The target is a peptidyl-prolyl cis-trans isomerase from Gammaproteobacteria.

Target sequence: MYKSIITGLALLAFCTQAQAVEVDILTSQGTIRIDLNEEAAPKTVENFLRYVDEGFYDDTIFHRVIRGFMVQGGGFTEDLERKNTHKAVAYEGDNQLSNNRGTIAMARTQDPNSATSQFFINQVDNNFLNHGARGGAGYTVFGQVVSGMGIMDTISALPTGSVGPYQNVPNTPVIIKSVTRVN

Starting minibinder sequence: MTLEEQVIKLIKQLMMKGIDVDDEKIDSIAEKFLKKYFNEGDKKVDFDDDDSVFDALSEFIKELKEKGEI

In silico complex, binder last:
């Protein structure tokens, strides 16, 4: 009659194993470590980690770099070819997280439910990007840089120019070599 | 200087040239402008080029006035 007790203990062990989820973004300018906020943005983090686990971000670039604002990437190859993406992820920007310096958030079109693979890292506090700021949807924050903000500041200061229809493109490509889970 | 502060500076320059904008609306105009031109899509504004920003901002203010939003 003692076989039933073992099953109950296994379930309790799974409930206690919640762990911080971190990724390393290895760039041509150095490594940036991000702490992902699964509690605040569960669908967004799942979507991002799907691209990470597929190697989707390998050899993509930071293609849009605006000093005093943010650094955006994760959608284009070095030749500015847009990569094919999965279905868009639902908007989670009403999660009480602000677009403060060092946060990572999803890039999108005007439709709040249009984010796919592209993300940006806020170089400064960008409160006007928050949910409800100046009315309407914001941009979903789903994590925070825990090391490498000096590298982000260096990227933000790189010279940029226009390439066809794209503005603010770094003159020397900033390559995302890989994005990998930590541990 | 943040990008928002740079845009606010350019709005004030337009006002000195005679564009009629109420002082209490300057921050709102700057932030609406930046949200509009941040999204994925037709990206016509070069934020490293003050003349590009100035021209787009002047047109944006005209649009807001025509819609009665300012």
């Amino acid at each position: 009659m003692y076989k039933s007790i073992i099953t109950g203990l296994a379930l309790l062990a799974f409930c206690t194993q919640a762990q911080a989820v971190e990724v390393d973004i290895l760039t041509s300018q150095g490594t940036i470590r991000i702490d992902l906020n699964e509690e605040a943005a569960p669908k967004t983090v799942e979507n991002f980690l799907r691209y990470v686990d597929e190697g989707f971000y390998d050899d993509t670039i930071f293609h849009r770099v605006i000093r005093g604002f943010m650094v955006q990437g994760g959608g284009f190859t070095e030749d500015l070819e847009r990569k094919n993406t999965h279905k868009a992820v639902a908007y989670e920007g009403d999660n009480q997280l602000s677009n403060n310096r060092g946060t990572i958030a999803m890039a999108r079109t005007q439709d709040p439910n249009s984010a796919t693979s592209q993300f940006f890292i806020n170089q400064v506090d960008n409160n006007f990007l928050n949910h409800g700021a100046r009315g309407g949807a914001g941009y979903t924050v789903f994590g925070q840089v825990v090391s490498g903000m000096g590298i982000m500041d260096t990227i933000s200061a790189l010279p940029t120019g226009s390439v066809g229809p794209y503005q603010n493109v770094p003159n020397t490509p900033v390559i995302i070599k890989s994005v990998t889970r930590v541990n | 200087m943040t990008l928002e502060e740079q845009v606010i500076k350019l709005i004030k320059q337009l006002m000195m040239k005679g564009i009629d904008v109420d002082d209490e609306k300057i921050d709102s105009i700057a932030e609406k402008f930046l949200k509009k031109y941040f999204n994925e899509g037709d990206k016509k504004v070069d934020f490293d080029d003050d003349d590009s920003v100035f021209d787009a901002l002047s047109e944006f203010i005209k649009e807001l006035k025509e819609k009665g939003e300012i």

All structures and outcomes described here are computed predictions, and none has been measured.

## Trial 1: F47I

F47, in a binder loop, rests against the target's I66 and is mutated to isoleucine. Predicted binding is greatly reduced, so the starting design remains the baseline. The variant cannot be placed reliably on the target. Isoleucine is still hydrophobic, but it is smaller and branches next to the backbone, so shape probably matters here.

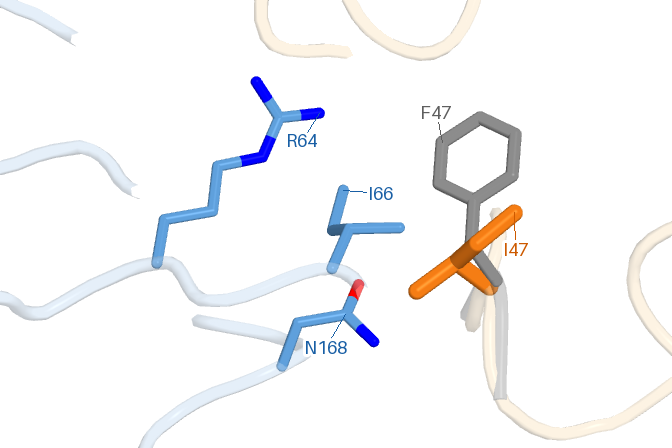
F47I laid onto the baseline pose near target R64, I66 and N168, with the old side chain in gray, the new one in orange and target residues in blue. In every panel, a dashed line is a polar contact in that particular model; the text counts only contacts that most of the models share.

## Trial 2: F47L

The same phenylalanine, packed against target I66, now becomes leucine. This mutation reduces predicted binding and is not kept. L47 still reaches I66, and the loss is milder than with isoleucine. Leucine branches farther from the backbone and may mimic the ring better, though it offers less surface for packing.

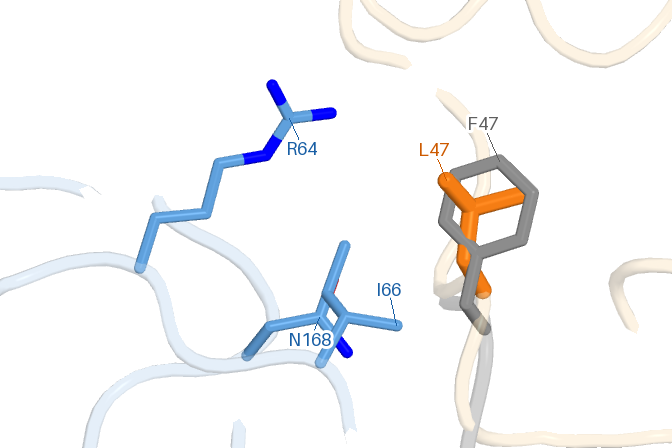
F47L beside target R64, I66 and N168.

## Trial 3: F38K

Lysine replaces F38 in the binder's helix 2. The original ring sits among target F69, M70, F120, L129 and Y139, while its backbone hydrogen-bonds to target R64. Predicted binding is sharply reduced, and the baseline stands. No dependable bound arrangement emerges. The likely cause is that lysine brings a charge into a largely nonpolar pocket and cannot fill it as an aromatic ring does.

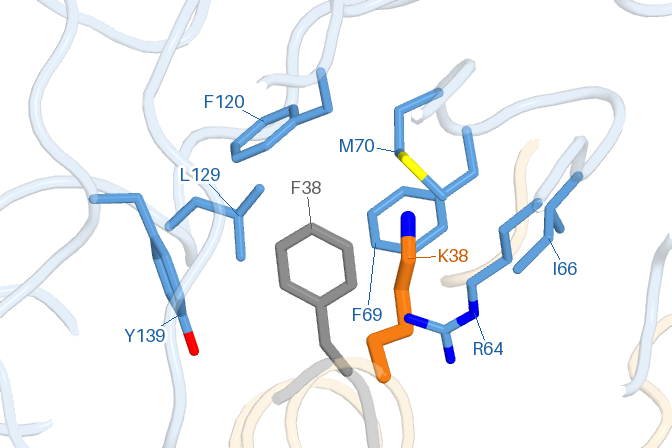
F38K laid onto the baseline pose among target R64, F69, M70, F120, L129 and Y139.

## Trial 4: D46E

Binder loop residue D46, which touches target Q167 and hydrogen-bonds to target N168, is lengthened to glutamate. The result is a large reduction in predicted binding, and the mutation is dropped. The binder's position on the target becomes uncertain. Since the charge is the same, the loop appears to depend on aspartate's shorter reach, either to meet N168 or to hold its own shape.

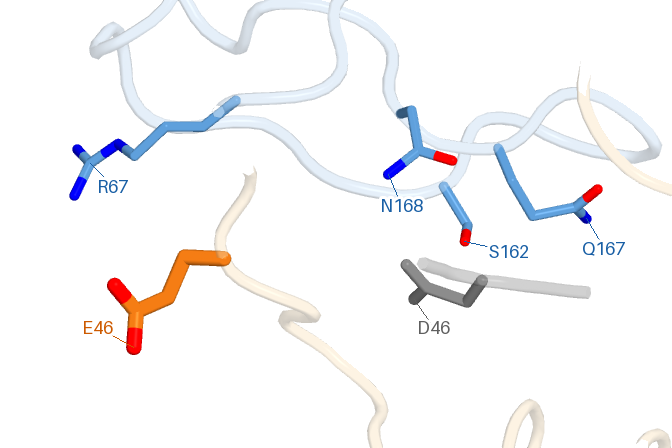
D46E overlaid on the baseline pose with target R67, S162, Q167 and N168.

## Trial 5: T2V

T2, just ahead of the binder's helix 1, contacts target V124. Valine swaps its hydroxyl for a methyl group. Predicted binding is reduced, so threonine stays. The binder docks differently, and V2 has no consistent partner on the target. Threonine often caps the start of a helix, and losing such a cap is one possible explanation.

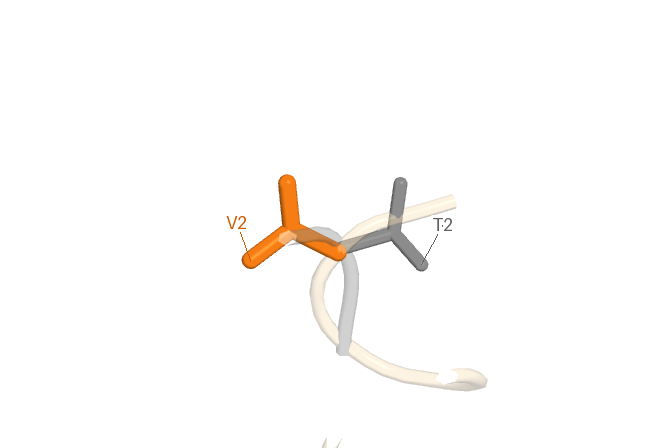
T2V, with the earlier binder laid onto the variant's pose.

## Trial 6: L34I

L34 in the binder's helix 2 lies against target F128 and is changed to its isomer, isoleucine. Predicted binding is greatly improved, and this variant becomes the baseline. I34 keeps the contact with F128 and also reaches target F69. Moving the branch point seems to let a side chain of the same size fit against both aromatic rings, extending the hydrophobic patch beside binder F38.

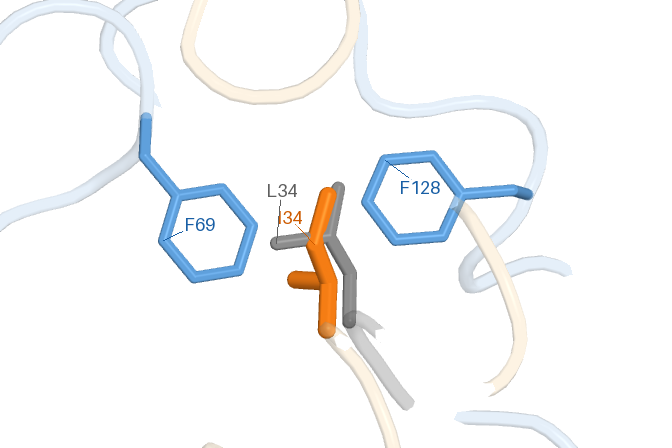
L34I with target F69 and F128.

## Trial 7: K35Y

Tyrosine takes the place of binder K35 in helix 2. In the new baseline, the lysine lies along target F128 and Y139 and hydrogen-bonds to the backbone of target A137. The mutation reduces predicted binding and is set aside.

Y35 retains the A137 and Y139 contacts, trades F128 for target L129 and R134, and hydrogen-bonds to target R108. Binder K44 also picks up target P165. However, binder E4 leaves target F128, binder N39 leaves target T109, and binder E40 loses its backbone hydrogen bond with R108. The bulky ring may gain its local contacts at the expense of the surrounding fit.

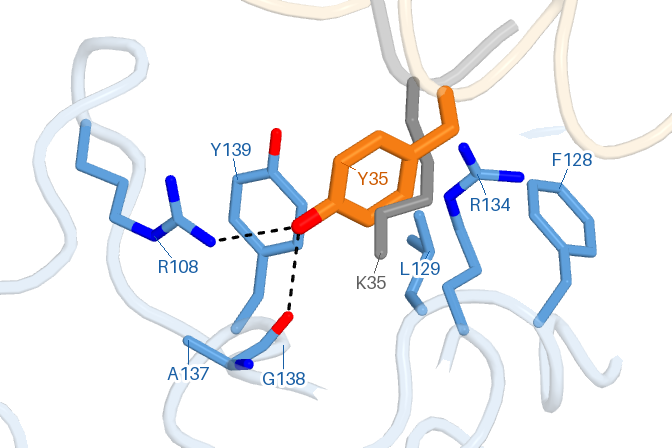
K35Y among target R108, F128, L129, R134, A137 and Y139.

## Trial 8: E40P

Binder loop residue E40 is mutated to proline. On the target, the glutamate forms a salt bridge with R82, hydrogen-bonds to Q72, touches R108 and T109, and pairs backbone to backbone with R108. Predicted binding is severely reduced, and E40 is retained. The prediction yields no trustworthy placement of the binder. Proline lacks both the carboxylate and a backbone NH, and it restricts the loop's shape, so any of these changes could be responsible.

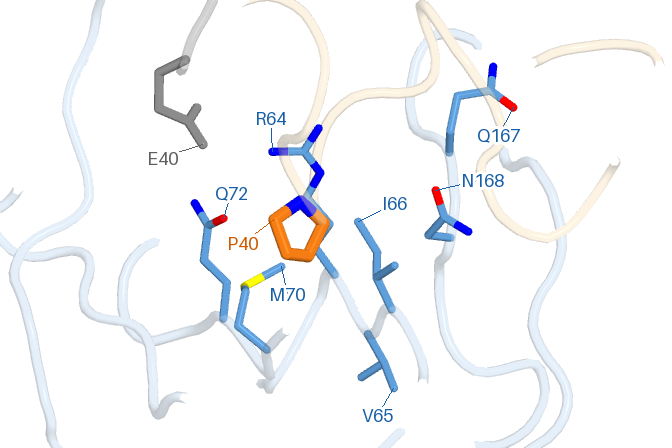
E40P laid onto the baseline pose near target R64, M70, Q72 and N168.

## Trial 9: D48N

D48, in the binder loop, hydrogen-bonds to target T160 and N168 and is replaced by its neutral counterpart, asparagine. Predicted binding is improved, and D48N joins L34I in the baseline.

N48 keeps the bond to T160 and exchanges the one to N168 for bonds to the backbone of target V65 and R67. An amide can donate hydrogen bonds to backbone carbonyls, which a charged carboxylate cannot do. That may help, as may simply removing a charge from a very acidic stretch of the binder.

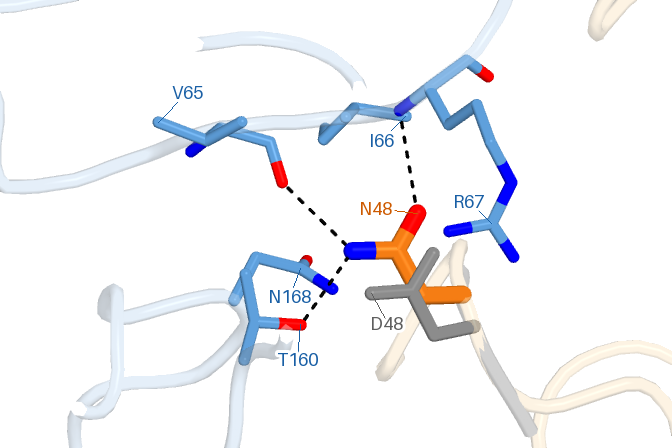
D48N with target V65, I66, R67, T160 and N168.

## Trial 10: F47I

Isoleucine is tried at binder position 47 again, now alongside L34I+D48N. Here F47 contacts target I66, and its backbone hydrogen-bonds to target N168. Once more predicted binding is greatly reduced, leaving the baseline as it is. The binder shifts to another pose in which I47 makes no lasting contact with the target. The gains elsewhere apparently do not remove the need for the ring.

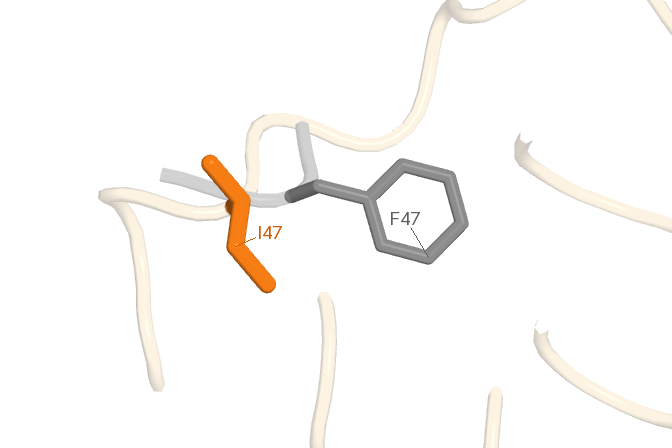
F47I, with the baseline binder laid onto the variant's pose.

## Trial 11: I26V

I26, in the binder's helix 2, has no regular contact with the target and is shortened to valine. Predicted binding is essentially unchanged, and the mutation is not carried forward. V26 does not engage the target either, which probably explains why this small trim goes unnoticed.

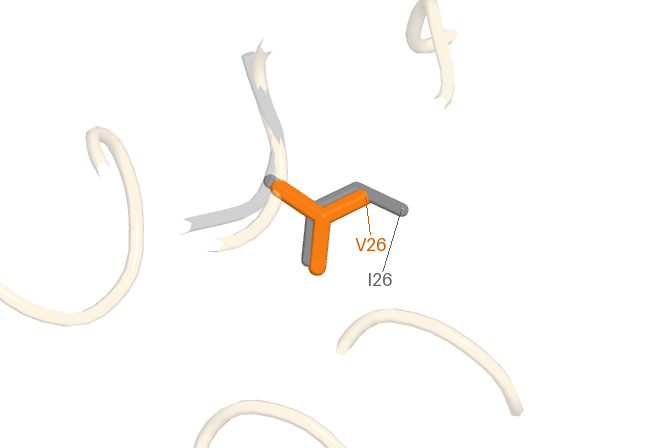
I26V on the binder.

## Trial 12: N39A

Binder loop residue N39 sits against target T109 and Q110 and hydrogen-bonds to target Y139. Cutting it back to alanine leaves predicted binding about the same, and the baseline keeps N39.

A39 still touches T109 and Q110 but loses the bond to Y139. Nearby, the backbone of binder K36 gains a hydrogen bond to Q110, and binder E40 switches its hydrogen bond from target Q72 to Q118. Either the Y139 bond contributes little or these adjustments make up for it.

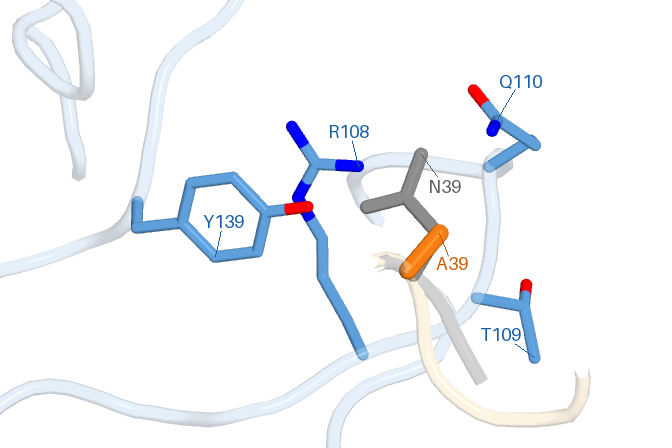
N39A beside target R108, T109, Q110 and Y139.

## Trial 13: D46L

Leucine replaces binder D46, whose loop contact in this baseline is a hydrogen bond to target N168. Predicted binding is strongly reduced, so the aspartate remains. The variant has no well-defined position on the target. With both a longer acid and a nonpolar residue faring poorly, this site seems to need a side chain that is short as well as polar.

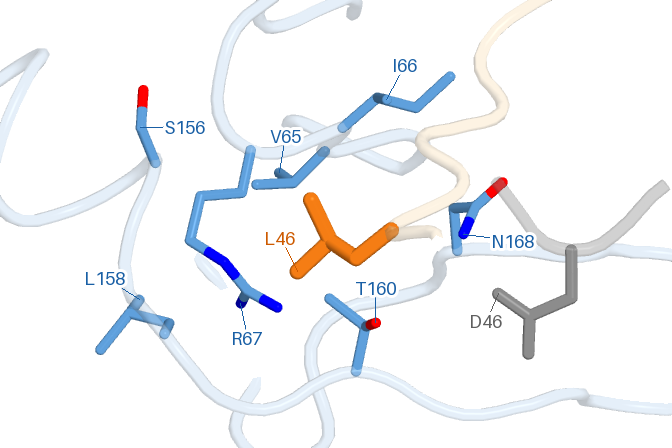
D46L overlaid on the baseline pose near target V65, I66, R67, T160 and N168.

## Trial 14: D23E

D23, in the binder's helix 2, lacks a stable target partner and is extended to glutamate. There is no clear change in predicted binding, and the baseline holds. E23 likewise stays out of the interface. The same substitution that is costly at binder position 46 is tolerated here, presumably because no target contact depends on its length.

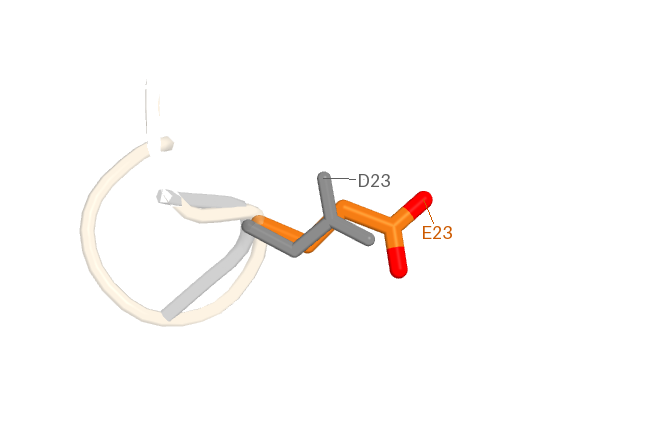
D23E on the binder.

## Trial 15: Y37E

Y37 in the binder's helix 2 hydrogen-bonds to target R64 through its backbone and is mutated to glutamate. Predicted binding is effectively unchanged, and tyrosine stays in the baseline. E37 makes the same backbone bond, which is probably why so different a side chain is accepted.

Elsewhere, binder D46 gains contact with target Q167, binder E40 trades target Q72 for Q118, and binder N48 loses its bonds to the backbone of target V65 and R67. Losing those bonds at no net cost suggests that they may not fully explain the benefit of D48N.

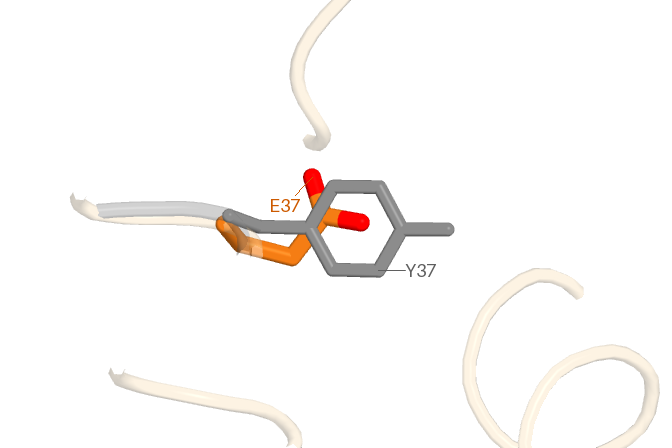
Y37E on the binder.

## Trial 16: E31Q

Binder E31, in helix 2, leans on target F128 and forms a salt bridge with target R134. Glutamine removes its charge while preserving its size. Predicted binding comes out roughly unchanged, and the mutation is not adopted. Q31 still meets F128 and now hydrogen-bonds to R134, so a neutral polar partner appears to serve this arginine about as well as an acid.

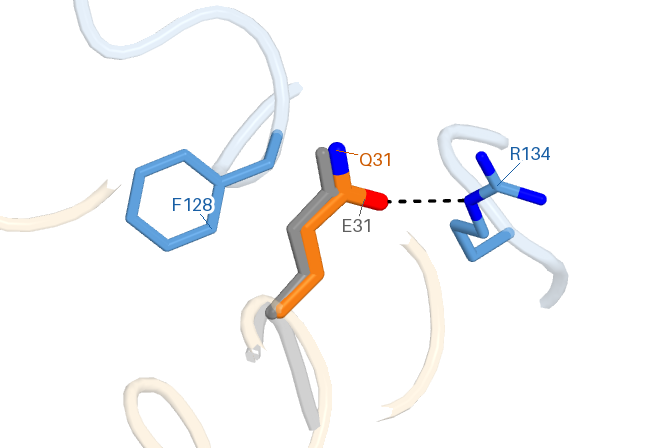
E31Q with target F128 and R134.

## Trial 17: V45T

V45, in the binder loop, only grazes target Q167 and N168 and is changed to the similarly shaped but polar threonine. Predicted binding is greatly reduced, and valine is kept. T45 brushes the same residues just as lightly, so the target contacts do not explain the loss. The valine may instead support the loop through hydrophobic packing within the binder.

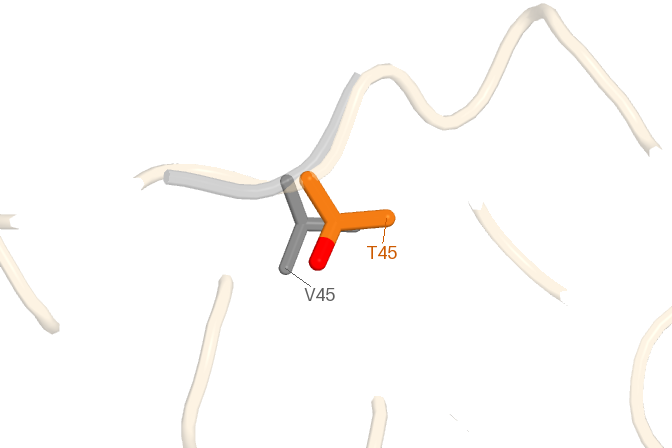
V45T in the binder loop.

## The final design

The best design is the starting sequence with L34I+D48N. Its predicted binding is greatly improved over the start, and its interface is modelled with confidence.

Final sequence: MTLEEQVIKLIKQLMMKGIDVDDEKIDSIAEKFIKKYFNEGDKKVDFNDDDSVFDALSEFIKELKEKGEI

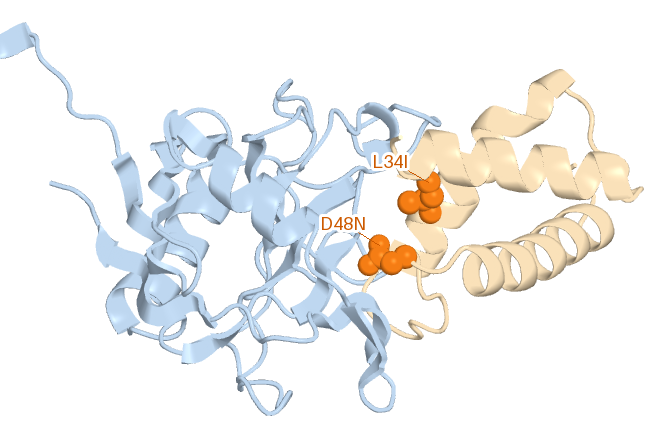
The final complex, with the target in pale blue, the binder in pale orange and the side chains changed by L34I+D48N as orange spheres.

## What this target wants from a binder

The predictions favor a hydrophobic center on the binder's helix 2. Aromatic F38 fills the target pocket formed by F69, M70, F120, L129 and Y139, while isoleucine at position 34 spans target F69 and F128. Beside them, binder position 35 does better with lysine than with a bulky tyrosine.

In the binder's following loop, the predictions favor glutamate at 40 facing target R82 and R108, a short aspartate at 46 for target N168, phenylalanine at 47 against target I66, and a neutral asparagine at 48 near target T160. They also favor keeping binder T2 and V45, despite their modest contacts. Binder positions 23, 26, 31, 37 and 39 each tolerate the one substitution tried, without a clear gain.

The changes predicted to weaken binding, and so best avoided, are a charged lysine in place of F38, proline at 40, a longer or nonpolar residue at 46, an aliphatic replacement for F47, and swaps between threonine and valine at 2 or 45.